Substitutions in an antibody Fv designed against an LPD29 domain protein

The target was an LPD29 domain-containing protein from Pokkaliibacter, possibly a single domain of it. The site comprised a serine-rich segment flanked by hydrophobic side chains and a positively charged helical face.

Target sequence: MNSLSPSTLSLMQNFHAEVRRLRDAAAYRHLHRSGSSDLYSSKLAAKNIRATLKHTFPAETFSVRMNGFIAITIRWESELSSNEVEACIAPFQMRAEQGNKSTPWQSVFGWVKTIALHREGCE

Starting Fv: VH: QVQLVQSGAEVKKPGASVKVSCKGSGYPFYLYGNHWVRQAPGQRLEWIGEILNTDGAAKYNQKFKGRVTLTVDISASTAYMELSSLRSEDTAVYYCARIRINSPDNIWGQGTLVTVSS VL: DVVMTQSPLSLPVTPGEPASISCRSSQSLLDEYGDSYLNWYLQKPGQSPQLLIYGASKRASGVPDRFSGSGSGTDFTLKISRVEAEDVGVYYCMQLSQKPYTFGQGTKVEIK

Predicted starting complex, target first:
């Protein structure tokens, strides 16, 4: 076990490069970047979800609350659909196809396991 | 087992540079980050900076203004701290550490004594 | 920079008796969820710091029940309910709320 395989080294290098790209991207200057102490933080994800929603839907008011360590509930009262909200915050949520491996996005901006969406006052 | 193993003690003259290594083992190093902390004799611990092994991004305590460089080699699972323009007051034990906020995740290297004398 | 102030700086103790160490920060260490970003460490002679308490009040793995942390915001206390000989060393608080992260001066605990 004394050297990395070419495919393993490539995976690490690709992860490294995408993290660097995201950290430097001007499109996400409204988001908070992780440091060594808060990599993959759900608290960081909650902060960045609030920033994303405010950036994407500036006329709307959202409640973003943590439920324990790895779950978030988002509530709002307008006509904005759940599909629209989900689309803009999807990168933060752990997805089945990634297994339990974090993505470059999640290392920079945080992650959560579960996001619950509650559009209030509309049925 | 998760551990951080640092390079050995160094003796340097004023004006020289020193590079301390910190090898992480027992975990996927490239998914984490490192802190560097020093302790001069009889003094409190002092945070030098941090580096993300995920992309090599570093942040520094401004006290070390331009004299410190943090790097990582992900293929070797090793972080490095280089301190240049050494002064006698840089004599200290230098630690690398993996530290997470609000978490028991807290791993320290054994420390590296750097002695700066004429 | 957030200034961390410990008291006392020297604490001679009799084995079996309680000990208490205070740490105060120049700014609040609270986040919006009520967590305080304060760690307590013990550094035994010739060793690296070892984590005792994180989040102001939570014991790290393997740390004996005699160690407890309390406080929130700016004022924090580490208590040892019954000091043992193995508890000698220098105790540090560390704030992780703002960079640069900063440590207290240390409290040297020694047996009288």
């Amino acid at each position: 076990m004394n050297s990395l395989s070419p495919s393993t080294l490539s995976l690490m290098q690709n992860f490294h490069a995408e993290v660097r790209r995201l950290r430097d991207a001007a499109a996400y200057r409204h988001l908070h970047r992780s440091g060594s102490s808060d990599l993959y933080s759900s608290k960081l994800a909650a902060k960045n979800i609030r920033a994303t929603l405010k950036h994407t839907f500036p006329a709307e008011t959202f409640s973003v609350r943590m439920n324990g360590f790895i779950a978030i509930t988002i509530r709002w009262e307008s006509e904005l659909s759940s599909n629209e909200v989900e689309a803009c915050i999807a990168p933060f949520q752990m997805r089945a196809e990634q297994g339990n491996k974090s993505t470059p996005w999640q290392s920079v901006f945080g992650w959560v396991k579960t996001i619950a969406l509650h559009r209030e006052g509309c049925e | 087992q998760v551990q951080l193993v640092q390079s050995g003690a160094e003796v340097k003259k004023p004006g020289a540079s020193v590079k301390v290594s910190c090898k992480g083992s027992g975990y996927p190093f490239y998914l984490y980050g490192n802190h560097w902390v020093r302790q001069a004799p009889g003094q409190r611990l002092e945070w030098i900076g941090e580096i993300l092994n995920t992309d090599g991004a570093a942040k520094y305590n401004q006290k070390f203004k331009g004299r410190v460089t943090l790097t990582v080699d992900i293929s070797a699972s090793t972080a490095y701290m280089e301190l240049s323009s050494l002064r006698s007051e840089d004599t200290a034990v230098y630690y690398c550490a993996r530290i997470r906020i609000n978490s028991p995740d807290n791993i320290w290297g054994q420390g590296t004594l750097v002695t700066v004398s004429s | 920079d957030v200034v961390m102030t410990q008291s006392p700086l020297s604490l001679p103790v009799t084995p079996g008796e309680p000990a208490s160490i205070s740490c105060r920060s120049s700014q609040s260490l609270l986040d919006e969820y009520g967590d305080s970003y304060l760690n307590w460490y013990l550094q035994k002679p010739g060793q690296s710091p070892q984590l005792l308490i994180y989040g102001a009040s939570k014991r790290a793995s393997g740390v004996p029940d005699r160690f407890s942390g309390s406080g929130s915001g700016t004022d924090f206390t580490l208590k040892i309910s019954r000091v043992e000989a193995e508890d000698v060393g220098v105790y540090y608080c560390m704030q992780l709320s703002q960079k640069p992260y900063t440590f207290g001066q240390g409290t040297k605990v020694e047996i009288k």

All structures and effects on binding were computed, not measured. Binder residues are marked HC (heavy chain) or LC (light chain) and numbered sequentially along each chain; unmarked residues belong to the target. Each mutant was made from and compared with the reference, the best design up to that point.

With HC Y30M and LC D35N, the binder was predicted to hold the target far less firmly. In CDR-H1, HC Tyr30 had rested against Met12 and Phe15, while LC Asp35 in CDR-L1 had formed a salt bridge with Lys43. The mutant could not be placed reliably, and losing either the ring or the charge may have been responsible.

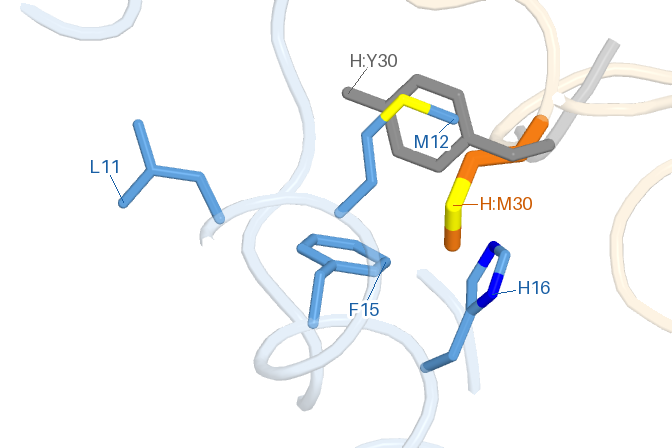
HC Y30M near Met12 and Phe15, with the old side chain gray, the new one orange and target residues blue. In every panel, a dashed line is a polar contact in that particular model; the text goes by what most predictions agree on, which may be fewer bonds.

HC A57E and HC I99F yielded predicted binding about equal to the reference and were not retained. HC Glu57 in CDR-H2 made fuller contact with Arg23, but no salt bridge. HC Phe99 in CDR-H3, like the isoleucine, only grazed Ser36 and Ser37.

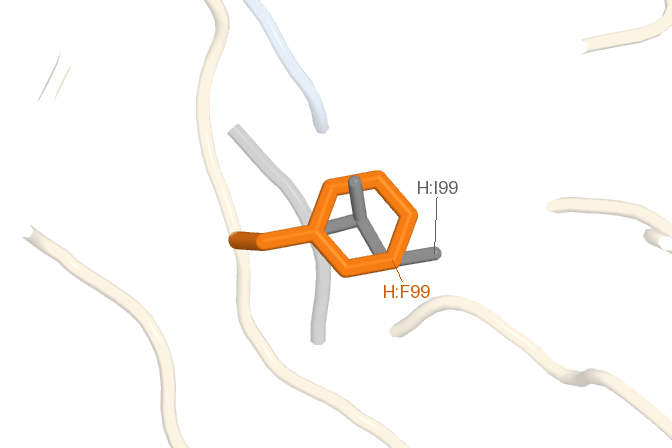
HC I99F, with no target residue close enough to show.

For HC N34F with HC R100S, predicted binding improved, and this mutant became the reference. HC Phe34 kept the hydrogen bond to Ser36, which used the binder's backbone. HC Arg100 had bonded to the Leu39 backbone, whereas serine bonded to the Tyr40 backbone and lay against that residue. Neighbouring HC Ile101 gained a backbone hydrogen bond to Ser41. The smaller side chain may have let CDR-H3 settle closer, although neither substitution was tested alone.

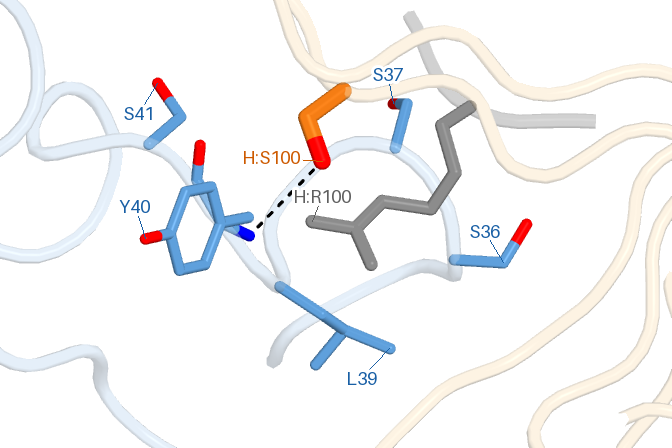
HC R100S beside Leu39, Tyr40 and Ser41.

With HC P104G and HC D105R, the modelled hold was far weaker. These CDR-H3 residues had contacted Phe69 and Tyr40, respectively, and no dependable complex emerged without them. Added loop flexibility and charge reversal were both plausible causes.

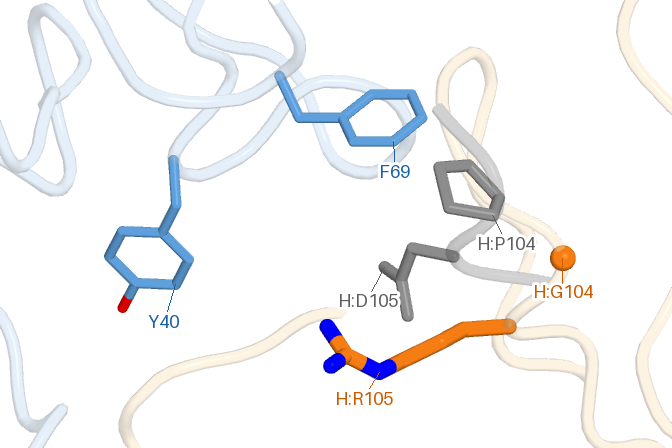
HC P104G and HC D105R with Tyr40 and Phe69.

LC Y33D and LC A56N yielded a looser predicted binder. LC Tyr33 had both packed against and hydrogen-bonded to Arg50; aspartate instead formed salt bridges with Lys43 and Arg50. LC position 56 in CDR-L2 made no stable contact either way. The new charge pairs apparently did not offset the loss of the ring and of contacts elsewhere, including the bond from HC Ser100 to Tyr40.

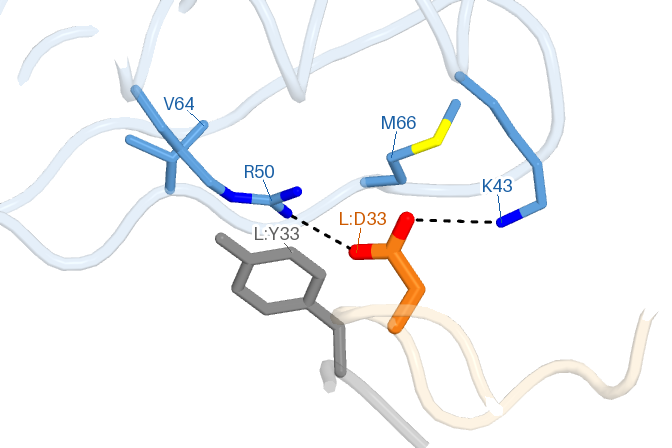
LC Y33D near Lys43, Arg50 and Met66.

For HC I51Q with HC I99H, computed binding deteriorated sharply, leaving no reliable binding geometry. Both isoleucines had only brushed the target around Ser36, so direct contacts did not explain the result. The more polar replacements may have disturbed packing within the Fv.

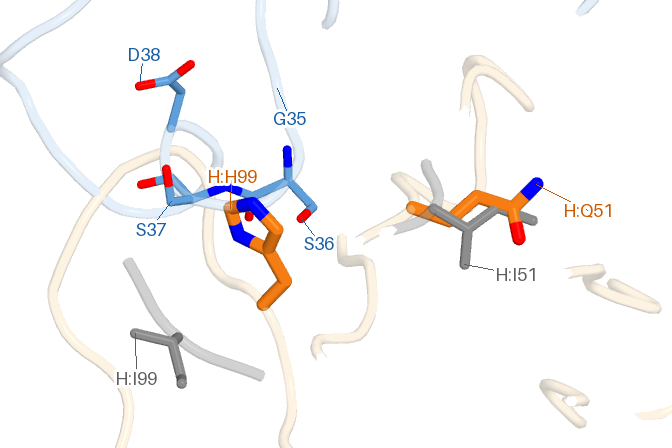
HC I51Q and HC I99H overlaid on the earlier pose, near Ser36 and Ser37.

With HC Y32F and HC I51L, the binder was expected to hold far less firmly. HC Tyr32 had lain against Leu39, and HC Ile51 had scarcely reached Ser36. The mutant's placement was uncertain, and these contacts offered little explanation for so large an effect from conservative changes.

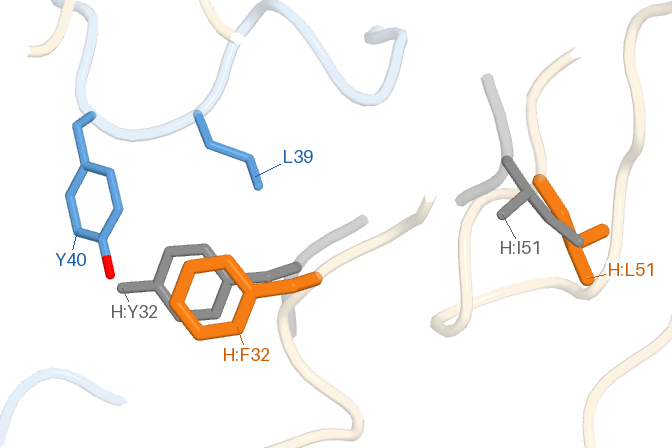
HC Y32F and HC I51L with Leu39 and Tyr40.

HC G33A and LC Y33D yielded a much looser predicted binder with no trustworthy pose. HC Gly33 had lightly touched Ser36 and Leu39, and LC Tyr33 had engaged Arg50. Because the earlier LC Y33D mutant suffered less, CDR-H1 may have needed glycine's small size or backbone freedom.

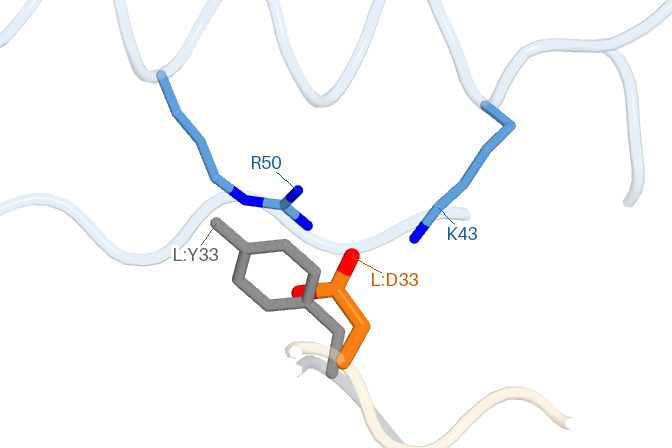
LC Y33D overlaid on the earlier pose, beside Lys43 and Arg50.

For HC N102D with LC Y101F, predicted binding declined. HC Asp102 gained a hydrogen bond to Ser41, which the asparagine had only skimmed, but HC Ser100 lost its contacts with Tyr40. In CDR-L3, LC Phe101 lacked the tyrosine's hydroxyl and lost the hydrogen bond to Ser37. Either loss could have outweighed the gain.

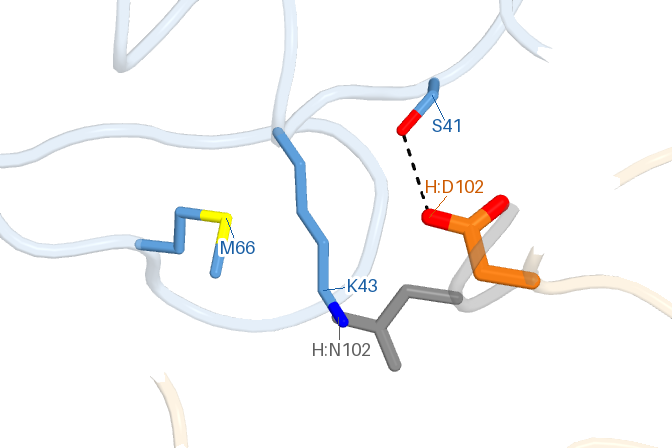
HC N102D near Ser41, Lys43 and Met66.

With HC N102Q and LC D31Y, the computed hold was much weaker and the complex poorly defined. HC Asn102 had made only marginal contacts, whereas LC Asp31 had formed a salt bridge with Lys43. Removal of that charge was the more evident candidate cause.

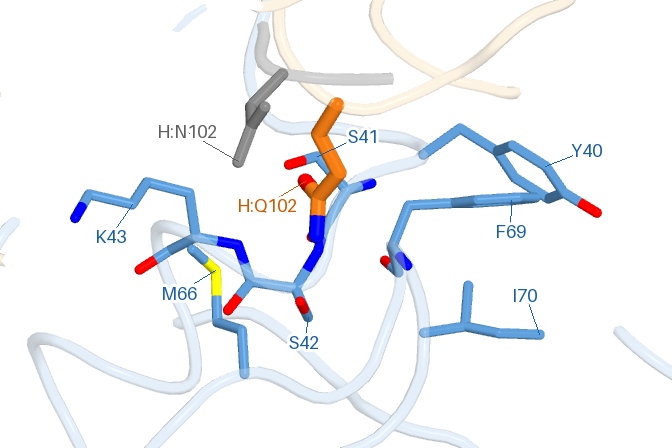
HC N102Q overlaid on the earlier pose, among Ser41, Met66 and Phe69.

HC L31Y and LC D31L yielded a far looser binder in the model, without a convincing placement. HC Leu31 had nestled against Phe15 and Lys101, where tyrosine may have been too bulky. LC Leu31 could not replace the acid's pairing with Lys43.

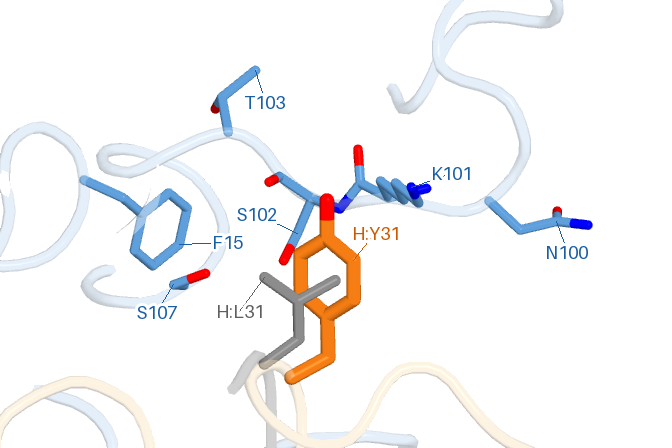
HC L31Y overlaid on the earlier pose, near Phe15, Lys101 and Ser102.

For HC Y32K with LC D31K, predicted binding fell steeply, and no secure pose was found. One lysine replaced a ring that had contacted hydrophobic Leu39. The other replaced an acidic partner of Lys43, probably turning attraction into repulsion.

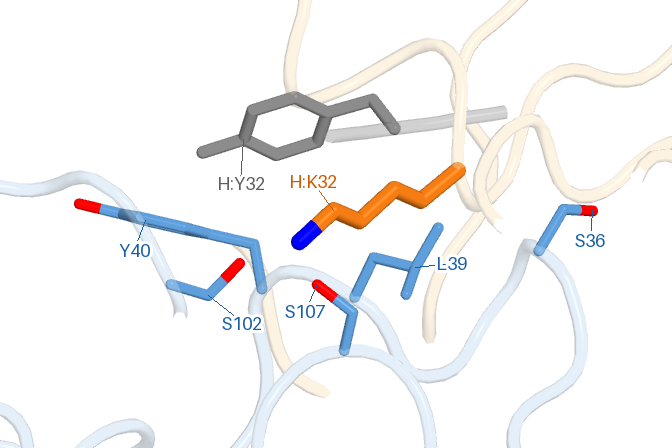
HC Y32K overlaid on the earlier pose, beside Leu39 and Tyr40.

With HC I101R and LC Y37A, the binder was predicted to grip far less firmly. HC Arg101 kept the main-chain hydrogen bond with Ser37 and gained a salt bridge to Asp38, but lost the isoleucine's packing against Ser37 and Lys43 and its bond to Ser41. LC Ala37 gave up the tyrosine's hydrogen bond and packing with Lys43. The new charge pair seemed a poor exchange for that close fit.

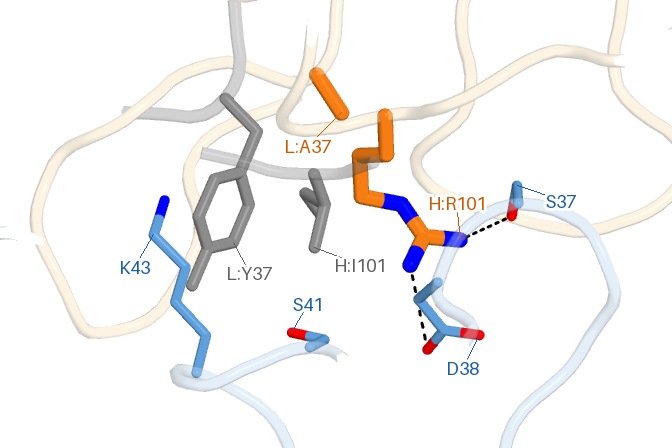
HC I101R and LC Y37A with Ser37, Asp38, Ser41 and Lys43.

HC P104N and LC Y54V yielded a much weaker predicted binder. HC Pro104 had rested on Phe69, which framework residue LC Tyr54 just reached, and neither replacement kept a steady target contact. Both mutants lacking this proline thus fared badly, consistent with a role for its rigid, nonpolar ring.

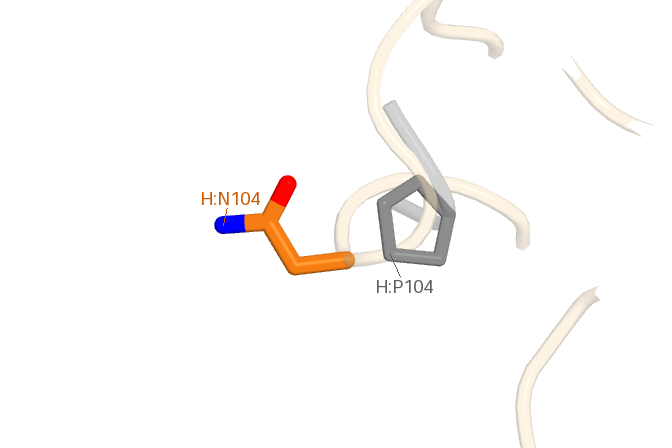
HC P104N with the earlier binder overlaid on the new pose and no target residue close enough to show.

For HC I51T with HC L52S, computed binding deteriorated greatly, and the pose was unresolved. HC Leu52 had covered Gly35, Ser36 and Leu39, a surface that serine was probably too small and polar to match. Loss of HC Ile51, despite its slight contact, may also have contributed.

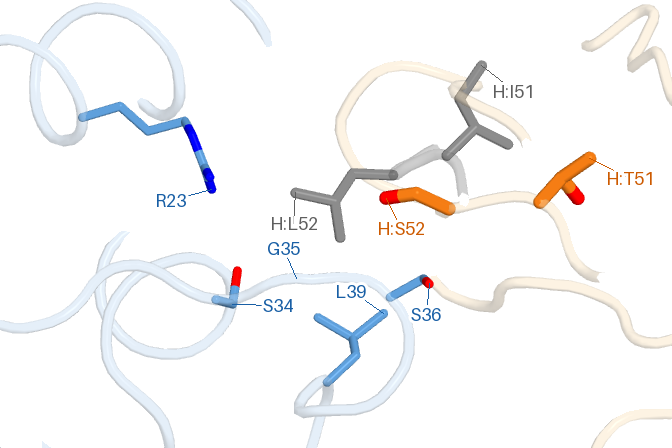
HC I51T and HC L52S near Gly35, Ser36 and Leu39.

With HC Y32F and LC Y37D, the binder was predicted to hold the target more firmly, and it became the reference. HC Phe32 kept the Leu39 contact and added Tyr40. LC Asp37 replaced the tyrosine's hydrogen bond and packing with a salt bridge to Lys43, plausibly a better match for that charge. Since HC Y32F was tolerated here, HC I51L became the likelier cause of their earlier joint decline.

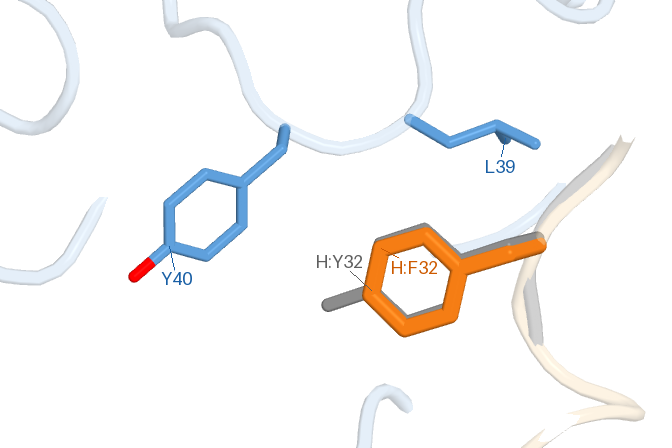
HC Y32F beside Leu39 and Tyr40.

HC L31H and LC Y33F yielded a tighter predicted binder and were retained. HC His31 preserved the leucine's contacts with Phe15 and Lys101 while adding hydrogen bonds to the Ser102 side chain and backbone, as suits a ring with polar nitrogens. LC Phe33 lost the tyrosine's bond to the Lys47 backbone but stayed against Ala46, Lys47 and Arg50 and also reached Met66. Nearby, LC Glu32 gained a salt bridge with Arg50. The two substitutions' contributions were not separated.

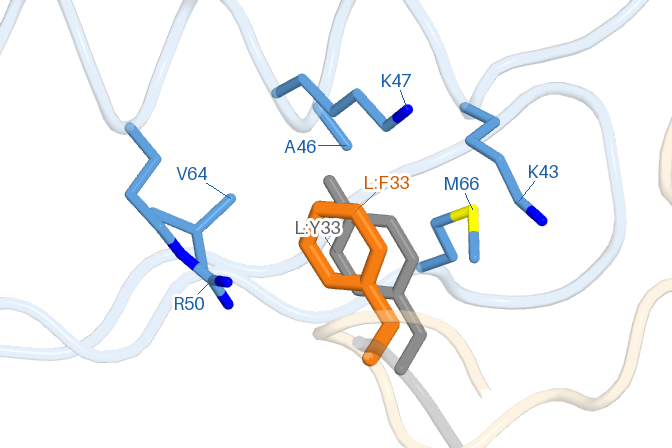
LC Y33F among Ala46, Lys47, Arg50 and Met66.

This mutant was the best overall, with predicted binding far better than at the start. It carried HC L31H, HC Y32F, HC N34F, HC R100S, LC Y33F and LC Y37D.

Final Fv: VH: QVQLVQSGAEVKKPGASVKVSCKGSGYPFYHFGFHWVRQAPGQRLEWIGEILNTDGAAKYNQKFKGRVTLTVDISASTAYMELSSLRSEDTAVYYCARISINSPDNIWGQGTLVTVSS VL: DVVMTQSPLSLPVTPGEPASISCRSSQSLLDEFGDSDLNWYLQKPGQSPQLLIYGASKRASGVPDRFSGSGSGTDFTLKISRVEAEDVGVYYCMQLSQKPYTFGQGTKVEIK

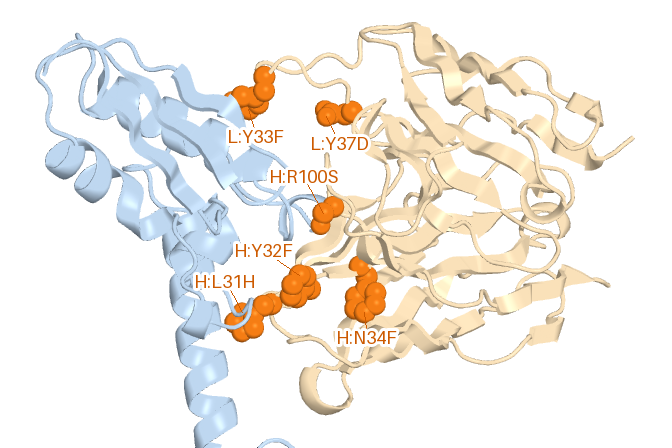
The final complex, with the target pale blue, the binder pale orange and side chains that differ from the start as orange spheres.

Overall, the predictions favored a close, hydrogen-bonded fit along Ser36 to Ser41, supplied by small HC Ser100, the backbones of HC Phe34 and HC Ile101, and the polar groups of HC Glu50 and LC Tyr101. Around this core they favored hydrophobic packing: HC Tyr30 against Met12 and Phe15, HC Phe32 and HC Leu52 against Leu39, and HC Pro104 against Phe69. HC position 31 suited a ring able to both pack and bond to Ser102. The basic helix was best met by acids at LC positions 31 and 37 for Lys43, an acid at LC position 32 for Arg50, and an aromatic ring at LC position 33.

The predictions disfavored removing LC Asp31, trading the packing of HC Ile101 or the LC position 33 ring for charge, and replacing HC Gly33, HC Ile51 or HC Pro104, which may shape the loops. Because all substitutions were made in pairs, these preferences at single positions remain inferences.